Designing a minibinder for GTP-dependent dephospho-CoA kinase

The starting design is a 93-residue minibinder that rests its first strand, neighbouring loops and third helix against GTP-dependent dephospho-CoA kinase from Methanosarcinales. All structures and outcomes here are computed predictions, not laboratory measurements.

Target sequence: MAALKSVIDSSEPAKIIAVGDITTCNLIESGILPDICIVDHLTCRAAVSDEVVRRIRHPAFTEISVDNPAGSITLELVTRMADAMQSGGHTRIFVRGEEDLAVMPAVVLAPPSSIVIYGQPSSGCVLISVTPEKKREIQKLLNQMEYTSDDDTLWRMLNED

Starting binder sequence: QLSFELPDFNEEPAPGPPPPGSFRLRLRRSPEAVERARRVLRAIRDDPSASPDIRARAERLLRAVEEAEKISYPEVLAIQVLFEEYQAEQARQ

Computed backbone of the complex, before any changes:
């Protein structure tokens, strides 16, 4: 965590987006308040501790909630993330469902020079620098998924410049 | 020359009807893509010219992938980040 704080301090990112409860908690404990955090109050499909929930409820966050079924990236989630990216404040998005796929729209939507941070239980903390090249790579991954509607609003949000 | 292509795989979606206008994981596996990811990670772990940090990270990711029946999209991104750092390090040598 100290190395991560050093990288963040030196790069002065446009936005800091945290995906996951533990990642969010660890950043806040290190004195870093993300601009956006996306949480579901679970880790490895089990509830996180009351202490983790309390720390994630930092009073600077404006809280919103969305439904995002497991294995999905929904229009509701992406719309709220896009709105939060344009906000001057700090937003906590509580997900009913699963939040881990949110890392992909976070990279696509974030301003260049932003940082997206998420955790893997066995791999530790992963930091993604948001660049045009990374956005294109994530868009390729998104297009391997099934898109479930004739309404292309969400597709356009994530695939158009 | 070591290369890494993004694997073509998905996790199984939750039961129930999909929300309209969403991206959904498909049920598919690409054993070949998972095995390519394992080969890349082994090659990095075993490269004596790679820094100890990069080799240790390759080993941790490899342990996670070797016992998994599938690789999630966040795991693919973690492997890609490591591979990019490895390539940058190799280019400086």
């Amino acid at each position: 965590m100290a190395a991560l704080k050093s990288v963040i301090d030196s790069s002065e990112p446009a936005k800091i987006i945290a995906v996951g409860d533990i990642t969010t908690c660890n950043l806040i404990e290190s004195g870093i308040l993300p601009d956006i955090c996306i949480v579901d109050h679970l880790t490895c499909r089990a509830a996180v501790s009351d202490e983790v929930v309390r720390r994630i409820r930092h009073p600077a966050f404006t809280e919103i909630s969305v439904d995002n079924p497991a294995g999905s990236i929904t229009l509701e989630l992406v719309t709220r993330m896009a709105d939060a990216m344009q906000s001057g404040g700090h937003t906590r998005i509580f997900v009913r469902g699963e939040e881990d796929l949110a890392v992909m729209p976070a990279v696509v939507l974030a301003p260049p020079s932003s940082i997206v941070i998420y955790g893997q239980p066995s791999s530790g903390c992963v930091l993604i620098s948001v660049t045009p090249e990374k956005k294109r790579e994530i868009q390729k991954l998104l297009n391997q998924m099934e898109y479930t509607s004739d309404d292309d609003t969400l597709w356009r949000m994530l695939n158009e410049d | 020359q070591l290369s890494f292509e993004l694997p073509d795989f998905n996790e199984e979606p939750a039961p129930g009807p999909p929300p309209p206008g969403s991206f959904r994981l498909r049920l598919r596996r690409s054993p070949e893509a998972v095995e390519r990811a394992r080969r890349v990670l082994r090659a990095i772990r075993d490269d004596p010219s790679a820094s100890p940090d990069i080799r240790a990270r390759a080993e941790r990711l490899l342990r996670a992938v070797e016992e998994a029946e599938k690789i999630s999209y966040p795991e693919v991104l973690a492997i890609q980040v490591l591979f990019e750092e490895y390539q940058a390090e190799q280019a400086r040598q």

Binder residues 22 to 25 make backbone hydrogen bonds with target Gly71 and Ile73 on one side and Glu146 and Thr148 on the other. The binder's third helix lies against target Asp100, Tyr118 and the helix carrying Leu141. Each variant edits the current lead, the highest-ranked binder so far.

What happens on changing Phe23 to Tyr in the strand and Ser72 to Arg in a loop?

Prediction: The variant ranks lower, with no reliable binding pose. Phe23 sits among target Met145, Tyr147, Leu154, Trp155 and Leu158, where a hydroxyl may be costly to bury. Binder Ser72 has no lasting contact, but its edit could also matter.

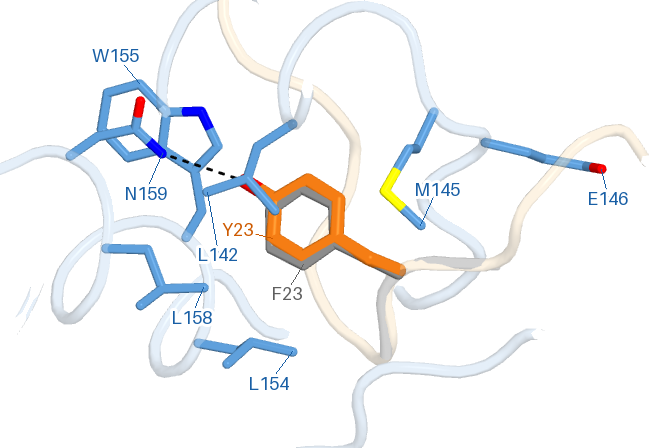
Phe23 to Tyr, with the old side chain gray, the new one orange, and target residues including Met145, Leu154 and Trp155 blue. Here and below, any dashes link polar atoms that lie close in one sampled model; some don't hold up in repeat predictions, and the text doesn't count them.

How does Ala78 to Leu, in the third helix, fare?

Prediction: It ranks lower and cannot be placed with confidence. Ala78 hydrogen-bonds through its backbone to target Tyr118, an approach that may leave too little room for leucine.

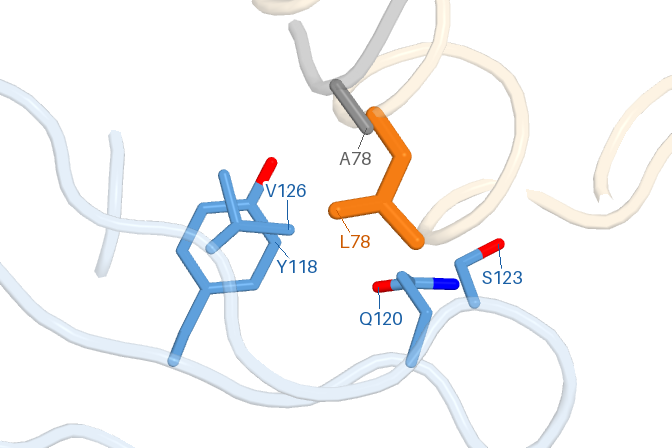
Ala78 to Leu, overlaid on the earlier pose, near target Tyr118, Gln120 and Val126.

What about Ala78 to Gly, with the loop edit Arg28 to Leu?

Prediction: This pair ranks lower, and its pose is uncertain. Arg28 has no regular target partner. Glycine could still bond to target Tyr118 through its backbone, but its flexibility may loosen the helix. Neither edit is tested alone.

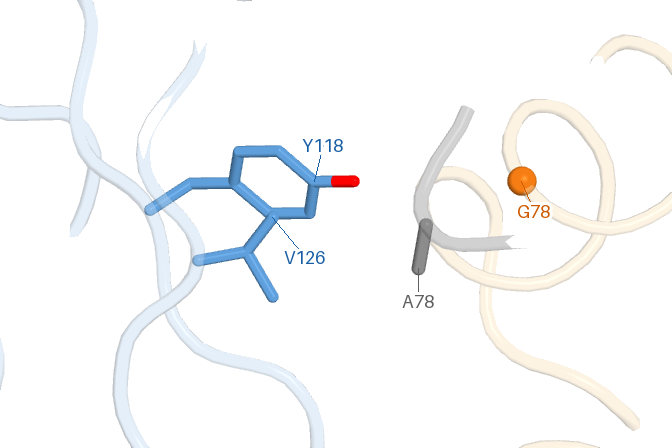
Ala78 to Gly beside target Tyr118 and Val126.

Where does a variant land with Arg28 to Lys and, in the third helix, Pro74 to Leu?

Prediction: It ranks higher and becomes the current lead. Leu74 keeps proline's contacts with target Asp100 and Tyr118 and also reaches Val103, suggesting a fuller hydrophobic fit. Binder Phe9 gains target Leu141, while binder Tyr73 trades target Met145 for packing and a hydrogen bond to the Asp100 backbone. Lys28 makes no consistent contact, though its contribution cannot be excluded.

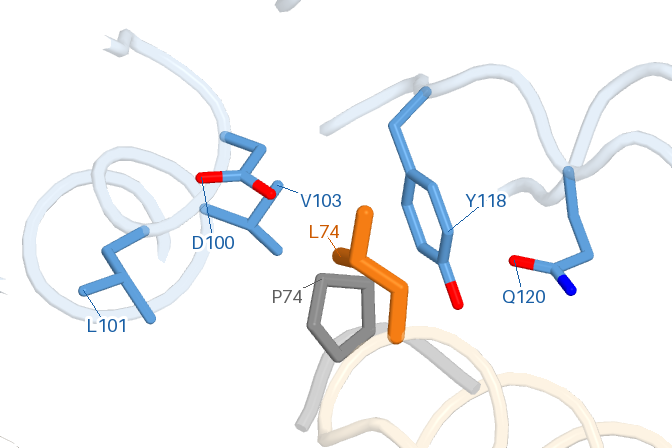
Pro74 to Leu among target Asp100, Val103 and Tyr118.

What does Leu25 to Ser do, just past the strand?

Prediction: The design ranks lower, without a dependable pose. Leu25 bonds to the backbone of target Gly71 and nestles against Leu101 and Met145. Small, polar serine probably gives up that packing without replacing it.

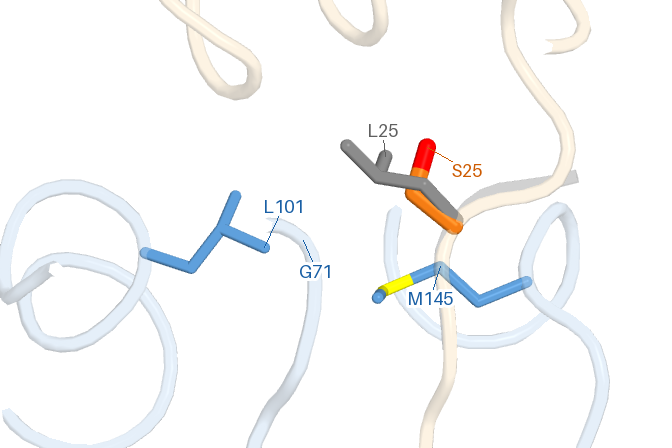
Leu25 to Ser near target Gly71, Leu101 and Met145.

How do Ser22 to Asp in the strand, Leu61 to Thr in the second helix and Val81 to Ala in the third fare together?

Prediction: They rank lower, leaving the pose unresolved. Ser22 touches target Thr74 and hydrogen-bonds to Thr148, Leu61 grazes target Ser122 and Ser123, and Val81 meets target Val126. Added charge, a less stable helix or lost packing could each be responsible.

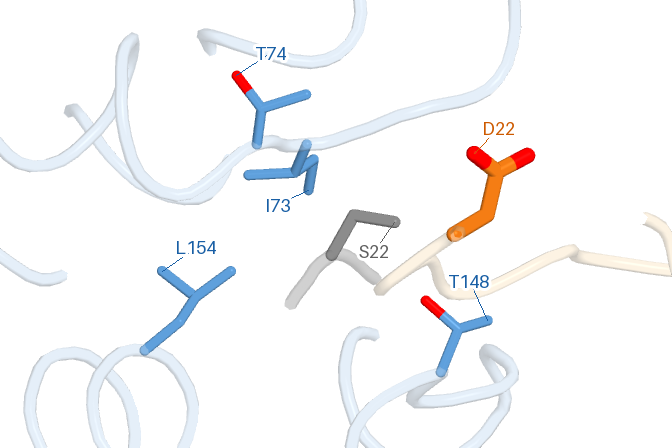
Ser22 to Asp, overlaid on the earlier pose, near target Thr74 and Thr148.

What follows from Ser22 to Leu, the loop edit Arg26 to Ala, and Leu74 to Lys?

Prediction: The combination ranks lower. Leu22 keeps its backbone bonds to target Thr148 but loses serine's side-chain bond and the Thr74 contact. Ala26 only brushes target Glu146, where arginine rests firmly. Lys74 forms a salt bridge with target Asp100 but leaves Val103. The new charge pair apparently does not offset the combined losses.

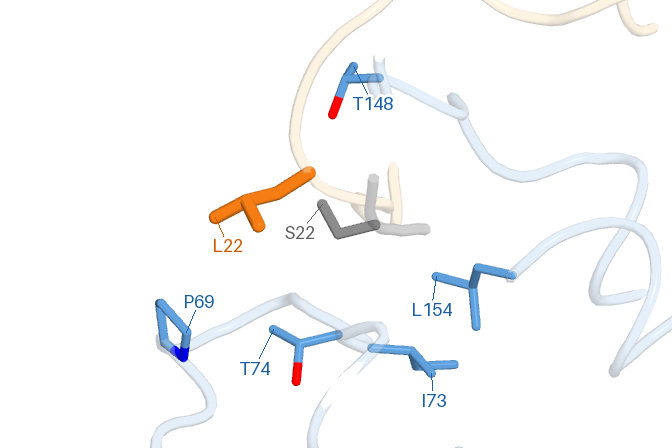
Ser22 to Leu near target Pro69, Thr74 and Thr148.

How does Leu6 to Arg, in the opening loop, do alongside Leu74 to Met?

Prediction: This variant ranks lower. Residue 6 shifts from target Glu137 to Leu141, and Met74 keeps leucine's partners while adding target Leu101. However, binder Phe9 loses target Leu141, and binder Tyr73 leaves target Asp100 for Met145. These indirect changes may outweigh the local gain.

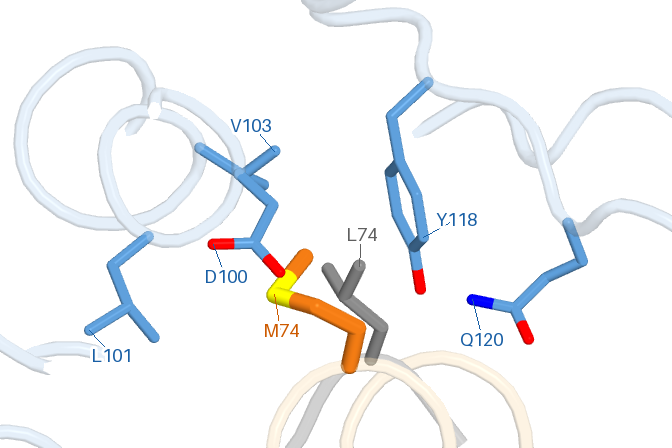
Leu74 to Met among target Asp100, Leu101, Val103 and Tyr118.

What is the effect of Gly21 to Ala, in the strand, with Leu74 to Ala?

Prediction: The pair ranks far lower, and no trustworthy pose emerges. Gly21 only skims the target around Leu75 and Thr148, but a methyl group could restrict its backbone. Ala74 is probably too short to reproduce leucine's packing against target Val103 and Tyr118. Either edit may contribute.

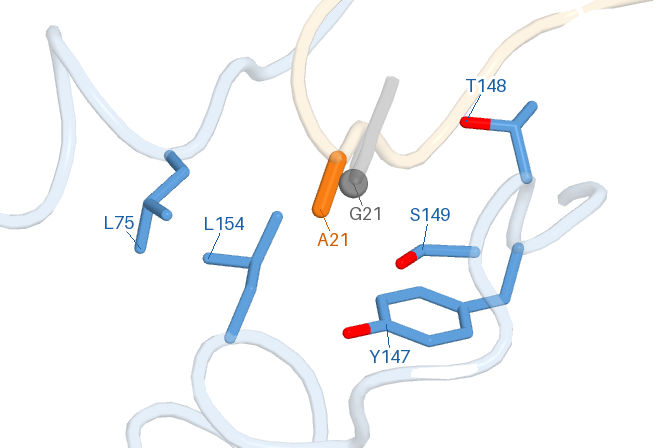
Gly21 to Ala near target Leu75, Thr148 and Ser149.

What comes of combining the loop edit Asp8 to Thr, Ser22 to Asn and the third-helix edit Leu77 to Met?

Prediction: The result ranks far lower, with its placement in doubt. Asp8 scarcely meets target Gln144, whereas Ser22 bonds to target Thr148 and Leu77 lies against target Ile138 and Leu141. Asparagine stays polar and methionine hydrophobic, so shape may matter at those sites, though the cause is not isolated.

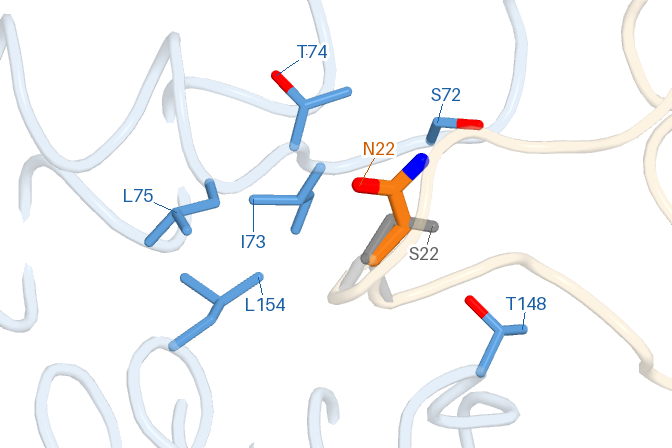
Ser22 to Asn near target Thr74, Leu75 and Thr148.

How does Phe23 to Tyr fare with Glu75 to Tyr and Leu77 to Phe in the third helix?

Prediction: It ranks far lower and lacks a credible pose. Tyr23 again brings a hydroxyl to a hydrophobic site, and Phe77 may crowd target Ile138 and Leu141. Glu75 has only a glancing contact with target Gln120. Each edit's share is unknown.

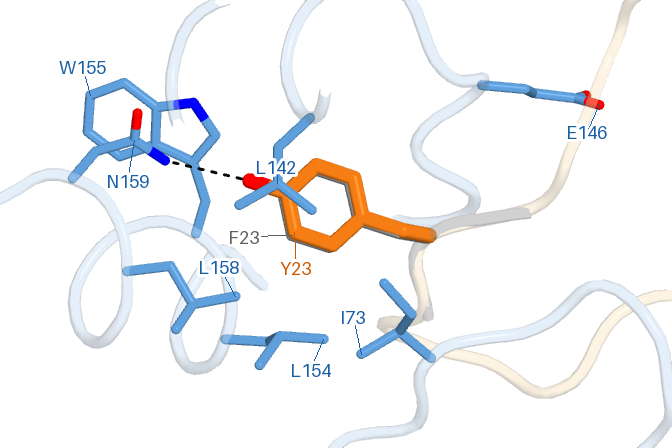
Phe23 to Tyr among target Ile73, Leu142, Trp155 and Leu158.

And Phe23 to Val on its own?

Prediction: It ranks about the same, so the current lead keeps phenylalanine. Valine holds the backbone bond to target Ile73 and packs against Met145, Tyr147 and Leu154, but no longer reaches Leu142, Trp155 or Leu158. A smaller nonpolar side chain seems sufficient.

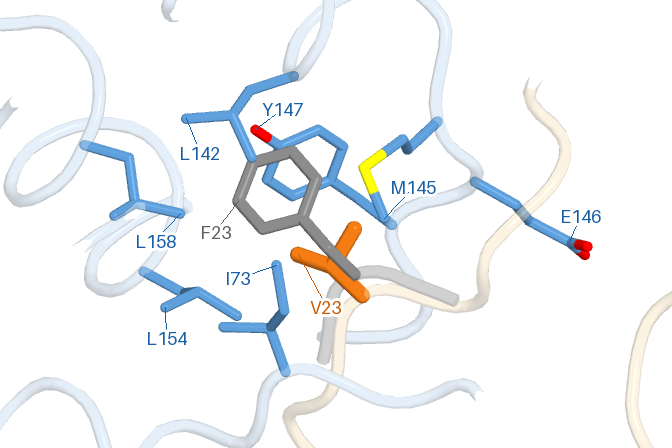
Phe23 to Val near target Met145, Tyr147 and Leu154.

What does Leu25 to Arg do?

Prediction: This edit ranks higher and is carried forward. Arg25 keeps its contacts with target Gly71 and exchanges packing against Leu101 and Met145 for a salt bridge with Glu98. Unlike serine, arginine has the reach and charge to find this partner, which may explain the difference. The backbones of binder Pro7 and Phe9 also gain hydrogen bonds to target Gln144, although binder Tyr73 loses its bond to target Asp100.

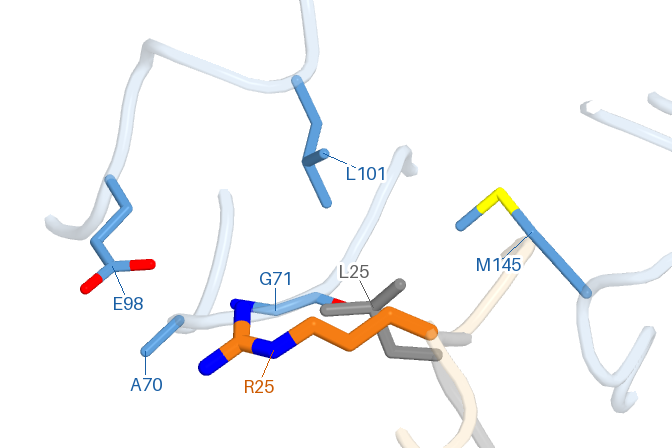
Leu25 to Arg near target Gly71, Glu98 and Leu101.

Where do Gly21 to Asn and the loop edit Arg29 to Pro leave the design?

Prediction: It ranks higher, and both edits join the current lead. Asn21 keeps the backbone bond that glycine now makes to target Leu75, packs against that residue, and adds hydrogen bonds to the Thr148 backbone and Ser149. Binder Arg24 gains a salt bridge with target Glu146, while some other bonds to Thr148 disappear. Extended strand pairing may help, as may loop stiffening by Pro29, which has no stable target contact.

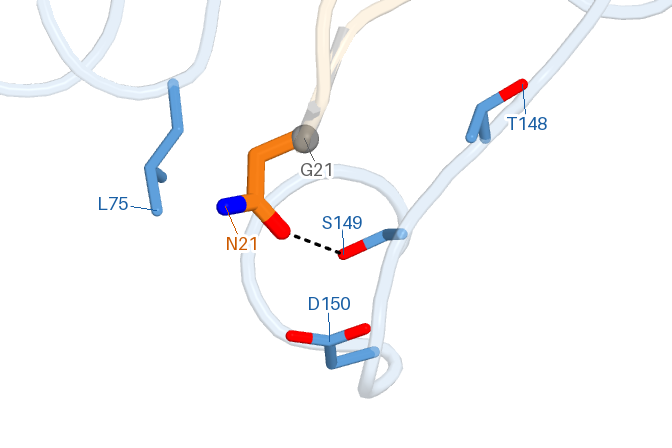
Gly21 to Asn beside target Leu75, Thr148 and Ser149.

What results from the loop edits Asn10 to Thr, Lys28 to Arg and Ile71 to Val?

Prediction: The variant ranks higher and becomes the current lead, restoring the original Arg28. None of these positions consistently touches the target before or after. Binder Pro13 gains target Glu146, but the contacts do not clearly explain the result.

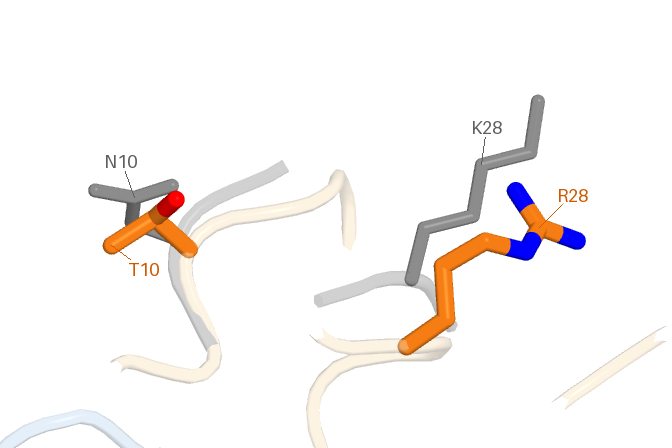
Asn10 to Thr and Lys28 to Arg, with no target residue close enough to draw.

This design is the best overall, ranking far higher than the start with a confidently predicted interface. It carries Asn10 to Thr, Gly21 to Asn, Leu25 to Arg, Arg29 to Pro, Ile71 to Val and Pro74 to Leu.

Final binder sequence: QLSFELPDFTEEPAPGPPPPNSFRRRLRPSPEAVERARRVLRAIRDDPSASPDIRARAERLLRAVEEAEKVSYLEVLAIQVLFEEYQAEQARQ

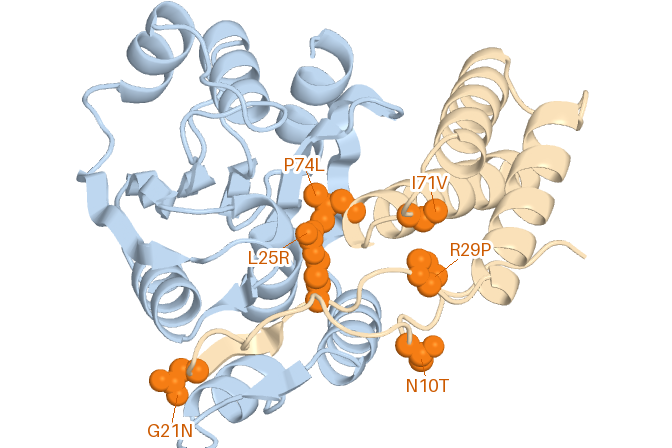
The final complex, with the target pale blue, the binder pale orange and side chains that differ from the start as orange spheres.

The predictions favor a binder whose residues 21 to 25 pair with the target backbone on both sides. Within that stretch, they favor hydrogen-bonding Asn21, small Ser22, nonpolar phenylalanine or valine at 23, and long, positive Arg25, although its salt bridge to target Glu98 does not persist in the final model. On the third helix, they favor Leu74 against target Val103 and Tyr118, hydrophobic packing from binder Tyr73, Leu77 and Val81, and compact Ala78, with binder Gln80 and Glu84 meeting target Lys134.

The clearest binder choices to avoid are Ser25 and Leu78, each tested alone. Tyr23, Gly78, larger residues at 22, methionine or phenylalanine at 77, and lysine, methionine or alanine at 74 also appear in lower-ranked variants, but only alongside other edits, so those warnings are less certain.